Shaping a minibinder against an AimR family pheromone receptor

The binder covers a broad, mostly helical surface of an AimR family lysis-lysogeny pheromone receptor from the Bacillus subtilis group. Leucine, methionine and aromatic side chains supply much of this surface, with polar and charged groups among them. The binder has 64 residues and approaches with a loop followed by two helices. All structures and binding effects described here are calculated, and none is measured.

Target sequence: MNIGEFGLMKSTLTLLDFSSLPEGFIKDSYKSRVSMLQANISLNENNLIEARKHSNIAIMQSNVNRICFFAHLTIGNTLIFENYEEAMLAYIEAKKYVLNDTHKEMLNGALCFLANVWNKENPWVNYESDDIKYQQLRAFYYIKNNNLDKANELLESLSNRDQDENELGFYFYYKGLISKQKSDFYKSITYFKKSDDKYFIQLTIIELEKLGCDPELLNLI

Starting binder: MRSRFERSFPLSGLYIGRLLLLDLNPALIRSIKAVRENPDLSEEEKAETIRRLSEARKAIDRAV

Modelled complex:
Amino acid sequence: MNIGEFGLMKSTLTLLDFSSLPEGFIKDSYKSRVSMLQANISLNENNLIEARKHSNIAIMQSNVNRICFFAHLTIGNTLIFENYEEAMLAYIEAKKYVLNDTHKEMLNGALCFLANVWNKENPWVNYESDDIKYQQLRAFYYIKNNNLDKANELLESLSNRDQDENELGFYFYYKGLISKQKSDFYKSITYFKKSDDKYFIQLTIIELEKLGCDPELLNLI
Amino acid sequence: MRSRFERSFPLSGLYIGRLLLLDLNPALIRSIKAVRENPDLSEEEKAETIRRLSEARKAIDRAV
Repeated sequence: MNIGEFGLMKSTLTLLDFSSLPEGFIKDSYKSRVSMLQANISLNENNLIEARKHSNIAIMQSNVNRICFFAHLTIGNTLIFENYEEAMLAYIEAKKYVLNDTHKEMLNGALCFLANVWNKENPWVNYESDDIKYQQLRAFYYIKNNNLDKANELLESLSNRDQDENELGFYFYYKGLISKQKSDFYKSITYFKKSDDKYFIQLTIIELEKLGCDPELLNLI
Repeated sequence: MRSRFERSFPLSGLYIGRLLLLDLNPALIRSIKAVRENPDLSEEEKAETIRRLSEARKAIDRAV
């Protein structure tokens, strides 16, 4: 049986040891990258307090722009389902440290998703991009605004794309929001489990609970 | 064909972790050089530390 990508990431963390380096800025920079890796492993495991703790430790270890961007982005990601205003403040802080177009796209996607979750005004919808993540975010936007015909059209087009397991978790979650069928939500759970995503799987678990499924039994699927 | 860096949802801890692992490869190369040139380390200490850092580089290559 092969270890999945997340399992490899966790095992790699156990090998990262910079204690032999001289004390100073360079050692601190590497330690901050390890702290950020631990923060995102914690996020994926739904250990949100630990994810924020490690993000703050990383900033204290090395406050360079790349670390501060990822730290504040990660803090924002941990807050998505807890507090709209606090998540927004973290993302605004991350914006100060954007270094390139990849950071801009990551932040735009995060803001778009946050606005969709809370059904807030959403100026971050990308209507032009054919990128899978932007098509999914746009479909979610249409669902939240009860434009189910447009959402279905996008999801139909996505069914022919090469989506990875985590993307398929979201894809079937969105299909389930439209169909209200347990079978779509069970597929979503399956793919979130395959990608070891204990954080976003909760979106789908909540919907299955609304449909009468026992949440403790959902861990057995 | 999509690269691994074009795929994942940007909020995913897996995606962000992948980006962070990639940033560590150049750092590990610099660390190996620093250990090799450190006069305060014995040859045994150098060899063991370089072995651990090289294992970490190999593990990153498998993970990304």

Each variant is made from the running best and compared with it. Swaps always refer to binder residues, and both chains are numbered from their own first residue.

The first variant is I16→R, in the binder's first helix, where the isoleucine rests against the target's N40, F70 and M106. Here is the prediction for I16→R: binding is sharply down. No reliable bound arrangement emerges, so there are no new contacts to read. A likely reason is that arginine brings a long, charged side chain into a largely nonpolar site, with no acidic partner among those neighbors. The starting design remains the running best.

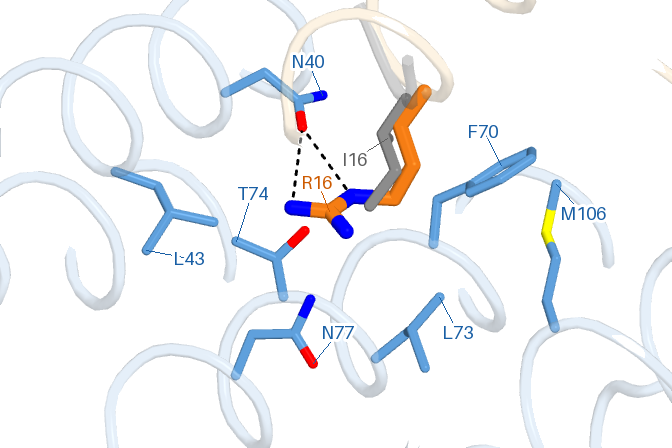
I16→R near the target's N40, F70 and M106, with the old side chain in gray, the new one in orange and target residues in blue. Each close-up shows one of several predicted models, with close polar atoms joined by dashes; the text goes by what most predictions agree on, which may be fewer bonds.

In the second helix, I60→M replaces an isoleucine that only grazes the target's T12. The change is predicted to hurt binding. Methionine does settle against T12, but other contacts shift: the binder's R2 loses its hydrogen bond to the backbone of target D162, and its L24 moves from target F18 to Y30. The local gain may not pay for this rearrangement, and the isoleucine stays.

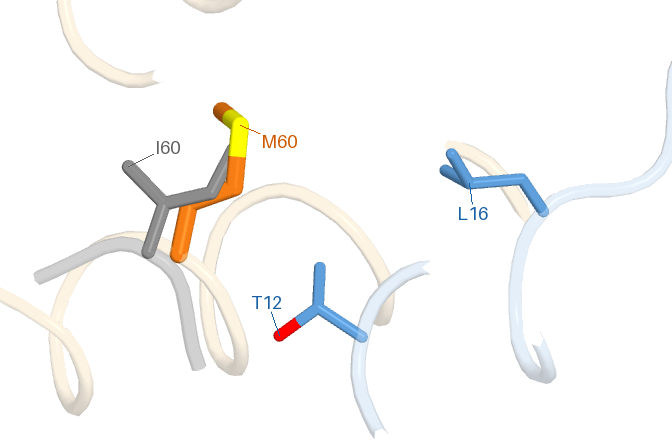
I60→M beside the target's T12 and L16.

A34→Y enlarges a first-helix alanine that scarcely reaches the target's L21. Against this target, the computed verdict is no appreciable effect. The tyrosine lies against target L21 and P22, but these belong to a loop at the edge of the interface, where extra coverage may be worth little. The swap is not kept.

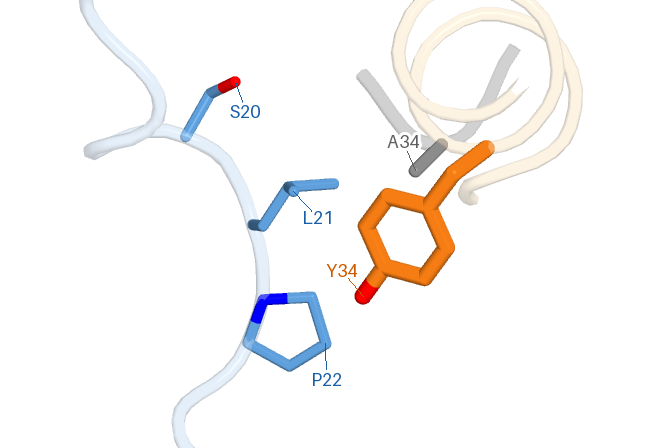
A34→Y with the target's S20, L21 and P22.

The next variant is L14→R + A27→P + T49→V. In the first helix, L14 touches the target's E5, F6 and M9, and A27 touches its Y30; T49, in the second helix, has no lasting partner. If the binder undergoes these swaps, its complex is expected to form far less readily. The model finds no convincing placement for it. Arginine could disrupt a nonpolar contact, and proline, lacking a backbone amide hydrogen, could break the helix, but the blame cannot be assigned to any one swap. All three are discarded.

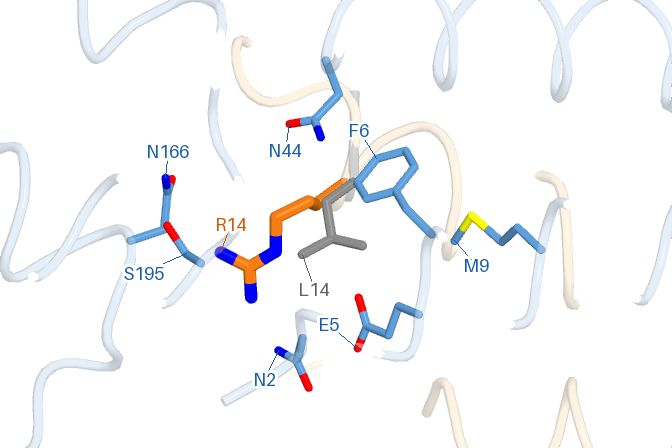
L14→R among the target's E5, F6 and M9.

S8→G removes a side chain from the binder's loop, where the serine forms a hydrogen bond with the target's D164. The modelled call is that binding is up. Glycine uses its backbone to form a hydrogen bond with target E167. Elsewhere, the binder's R30 meets target Y30, while its R7 loses a salt bridge to target D162. Glycine permits backbone angles that other residues resist, which may let the loop sit more comfortably against this acidic stretch. The variant becomes the running best.

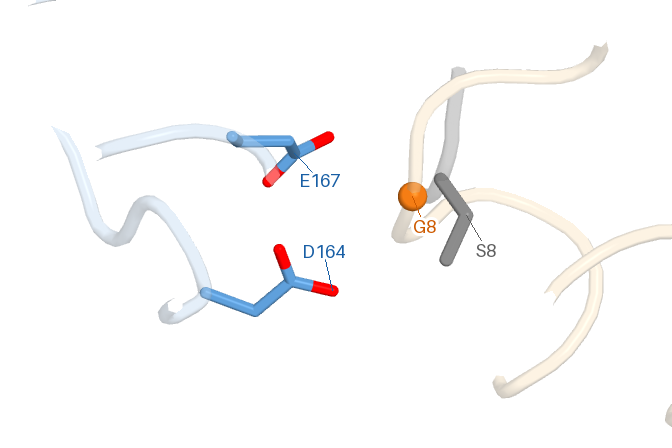
S8→G next to the target's D164 and E167.

L28→Y alters a first-helix leucine that in the starting design nestles against the target's L16 and F18. The change is calculated to hurt binding severely, and no dependable bound structure is obtained. The rigid ring may be too large for the space, or its hydroxyl may be poorly suited to these oily neighbors. Leucine is retained.

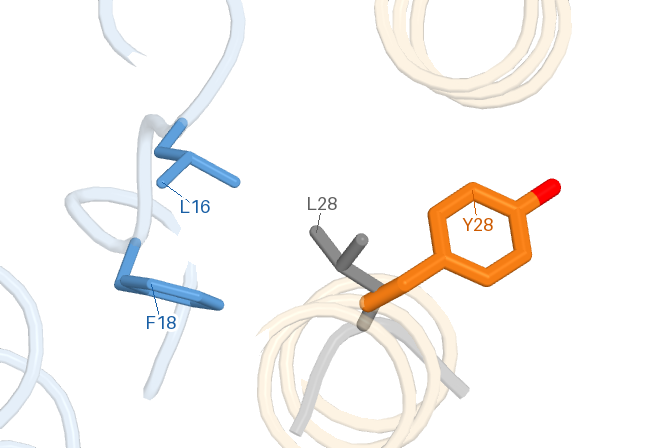
L28→Y, laid onto the earlier design's pose, with the target's L16 and F18.

Back in the loop, L11→Y replaces a leucine that contacts the target's N77, A110, F113 and F200 and makes a backbone hydrogen bond to N77. For this swap and this target, the prediction is essentially no effect. Tyrosine keeps F113 and F200 and reaches G109, L137 and F170, but gives up N77 and A110. The binder's neighboring F9 shifts from target F113 and F200 toward K133, Q136 and E167. The pocket seems to accept a ring by trading one set of contacts for another, and the running best is unchanged.

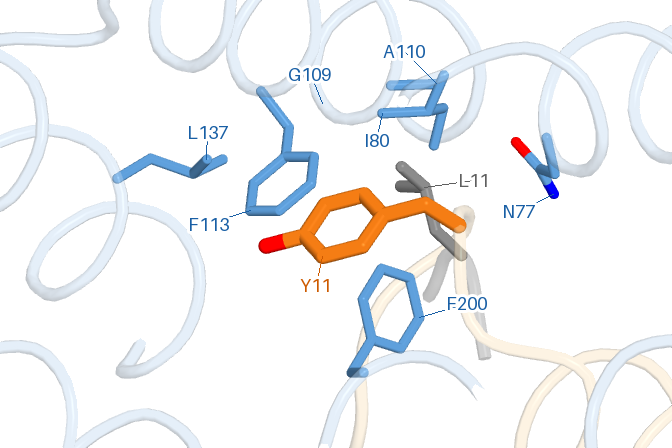
L11→Y amid the target's N77, F113, L137 and F200.

L11→M + S31→D + T49→M changes the same pocket leucine along with two helical positions. S31 lies against the target's L21, and T49 just brushes its S20. With these swaps, the complex is predicted to form more readily. M11 fits among target I80, A110, F113, F170 and F200, D31 touches and hydrogen-bonds to target Y30, and M49 rests on target P22. The binder's F9 again moves toward target K133, Q136 and E167, but it did so with Y11 without benefit. A flexible pocket filler, a new polar bond and a longer nonpolar reach are all plausible contributors, and none is tested alone. All three are carried forward.

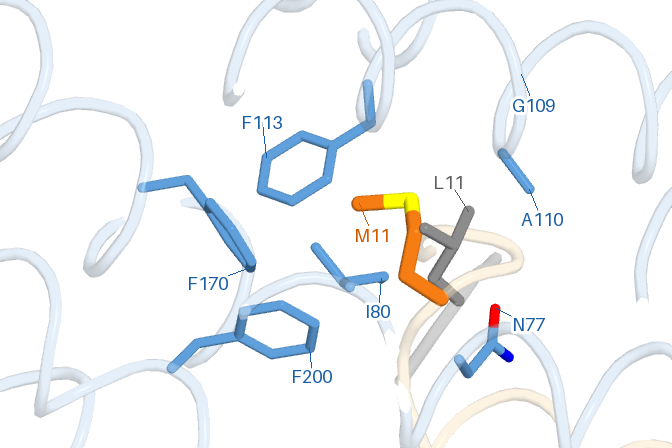
L11→M within the target's I80, A110, F113, F170 and F200.

M11→W puts the largest aromatic side chain in place of the methionine just installed against target I80, A110, F113, F170 and F200. The computed call for M11→W is that binding is flat. Tryptophan loses I80, holds the others and extends to G109, K133 and L137. As with tyrosine, the pocket appears to have room for bulk without rewarding it. Methionine stays.

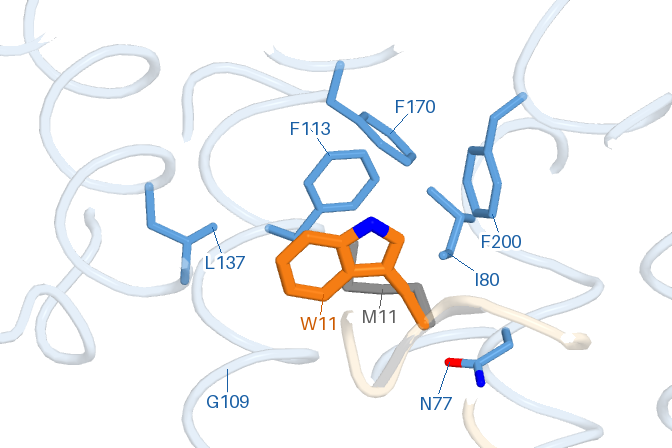
M11→W surrounded by the target's I80, F113, L137, F170 and F200.

G8→H restores a side chain to the loop position whose backbone bonds to the target's E167. The change is expected to hurt binding. Histidine makes only glancing contact with target K133, and the hydrogen bond disappears. The binder's F9 also loses target E167, and its M11 loses F170. Since glycine outperforms both serine and histidine, the loop probably benefits from minimal bulk or greater backbone freedom here. Glycine is kept.

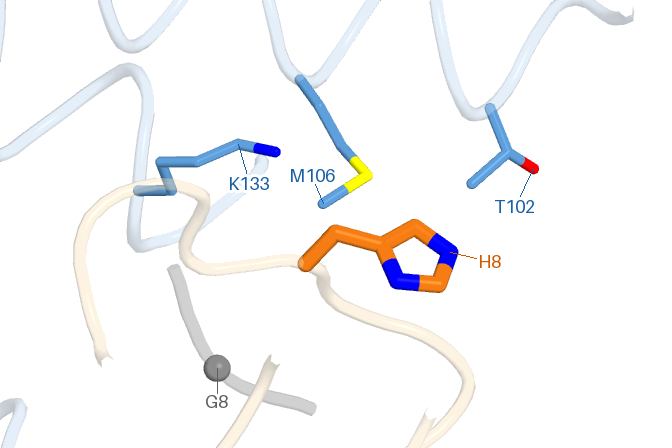
G8→H near the target's M106 and K133, with the old binder laid onto the new pose.

Near the end of the second helix, A63→V enlarges an alanine that touches the target's L8. Paired with this target, the swap is predicted to be favorable. Valine contacts the same leucine, while farther along the helix the binder's R52 gains target L21 and its L53 gains target Y30. A somewhat larger nonpolar group may seat the whole helix better, even though the binder's R30 now lies near the like charge of target R33. This variant becomes the running best.

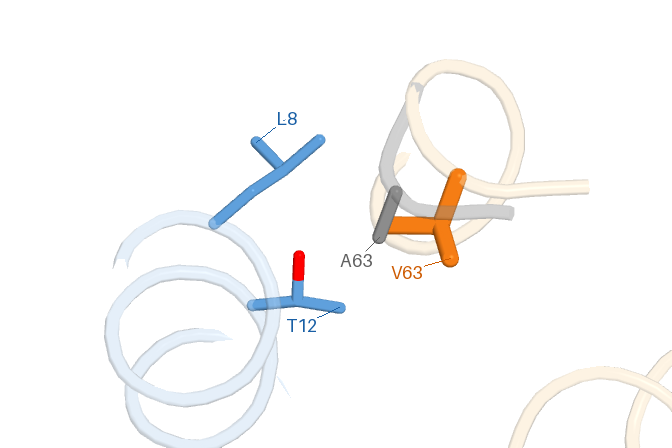
A63→V alongside the target's L8 and T12.

I16→V shortens the first-helix isoleucine, which now contacts the target's N40, F70 and L73. If the binder undergoes this swap, the modelled complex forms about as readily as before. Valine keeps N40 and F70 but falls short of L73. Taken with the arginine result, this suggests that a compact nonpolar side chain matters more than its exact length. Isoleucine remains in place.

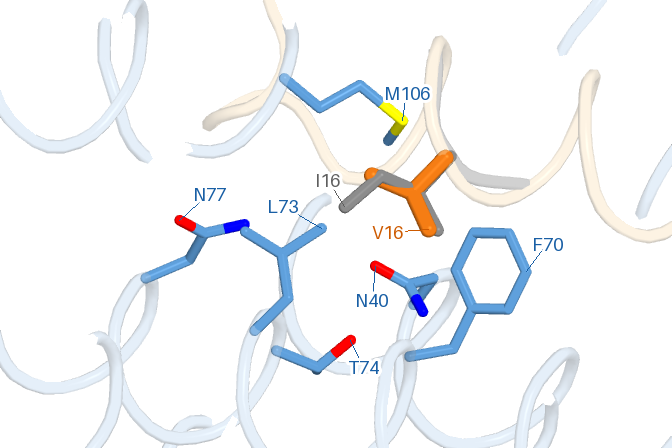
I16→V with the target's N40, F70 and L73.

A59→I changes a second-helix alanine lying against the target's L15. The prediction here is that binding holds level. Isoleucine touches both L15 and L16 of the target, and the binder's L53 picks up target L21. The contacts do not explain why these additions bring no gain. The swap is set aside.

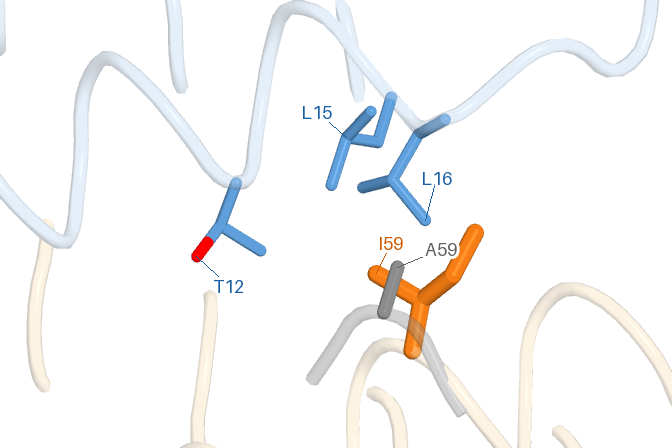
A59→I facing the target's T12, L15 and L16.

M49→A + A59→V + V63→M redistributes bulk along the second helix, where M49 touches the target's L21 and P22, A59 its L15, and V63 its L8. The combined change is computed to be neutral for binding. A49 keeps only P22, V59 stays on L15, and M63 spans L8 and T12. This face of the helix may tolerate various nonpolar sizes, or gains and losses may cancel. The running best stands.

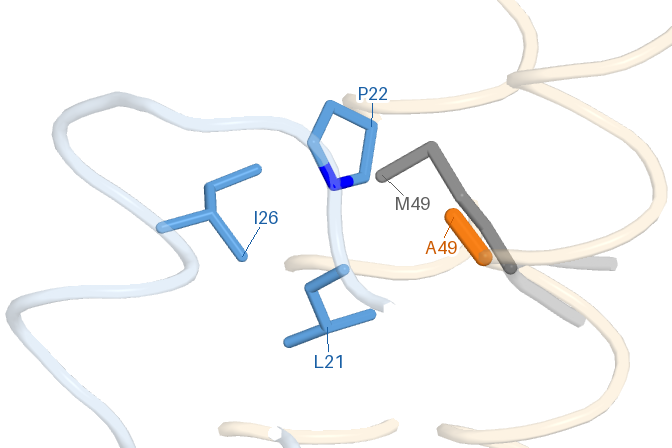
M49→A near the target's L21, P22 and I26.

M11→F + L14→F + A27→L enlarges side chains in the loop and first helix. M11 sits among the target's I80, A110, F113 and F200, L14 touches its E5 and F6, and A27 contacts its Y30, to which it also makes a backbone hydrogen bond. The predicted effect on binding to this target is strongly unfavorable. Yet each new residue keeps the old partners and finds more: F11 adds N77 and G109, F14 adds M9, and L27 adds R33. The binder's F9 leaves target K133, Q136 and E167 for F113 and L137. Crowding is a possible cause, but the contacts do not settle it. Because other rings are tolerated at position 11, suspicion falls more on positions 14 and 27, or on the combination. None of these swaps is kept.

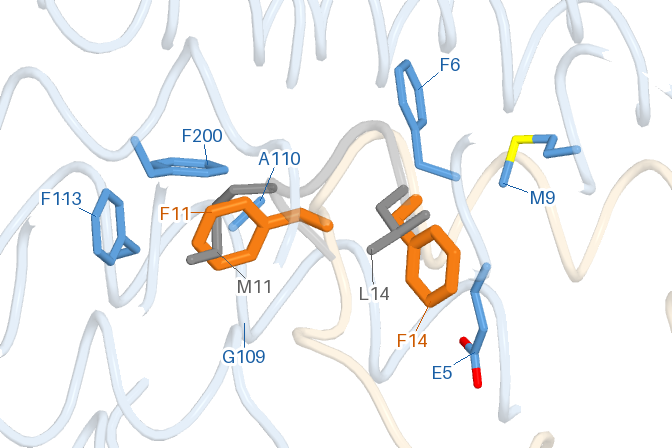
M11→F + L14→F with the target's E5, F6, M9, F113 and F200.

The best design overall is therefore the one completed by A63→V, carrying S8→G + L11→M + S31→D + T49→M + A63→V. It is predicted to bind far better than the starting design, and its interface is modelled with confidence.

Final binder: MRSRFERGFPMSGLYIGRLLLLDLNPALIRDIKAVRENPDLSEEEKAEMIRRLSEARKAIDRVV

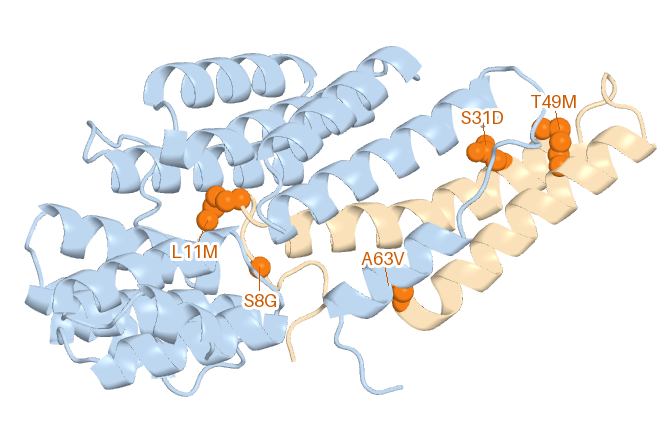
The whole final complex, with the target in pale blue, the binder in pale orange and side chains that differ from the start as orange spheres.

The predictions favor a binder whose loop has glycine at position 8, bonding through its backbone to target E167, and a sizable hydrophobic residue at 11, in the pocket around target A110, F113 and F200. Methionine serves there, and tyrosine or tryptophan brings no further gain. On the first helix, they favor isoleucine or valine at 16 against target F70, leucine at 28, and leaving L14 and A27 as they are. The binder's L19, L20, L21 and L24 extend this nonpolar face, while its R2, R18 and D23 pair with opposite charges on the target, although none of these is varied. On the second helix, valine at 63 is preferred to alanine against target L8. Aspartate at 31, bonding to target Y30, and methionine at 49, on target P22, are supported only as a group with M11.

The same predictions argue against arginine at 16, tyrosine at 28, histidine at 8 and methionine at 60, and against enlarging 11, 14 and 27 together. Arginine at 14 and proline at 27 remain suspect. Added bulk at 34 or 59 offers no computed benefit, so a side chain that touches more of this target does not necessarily make a better design.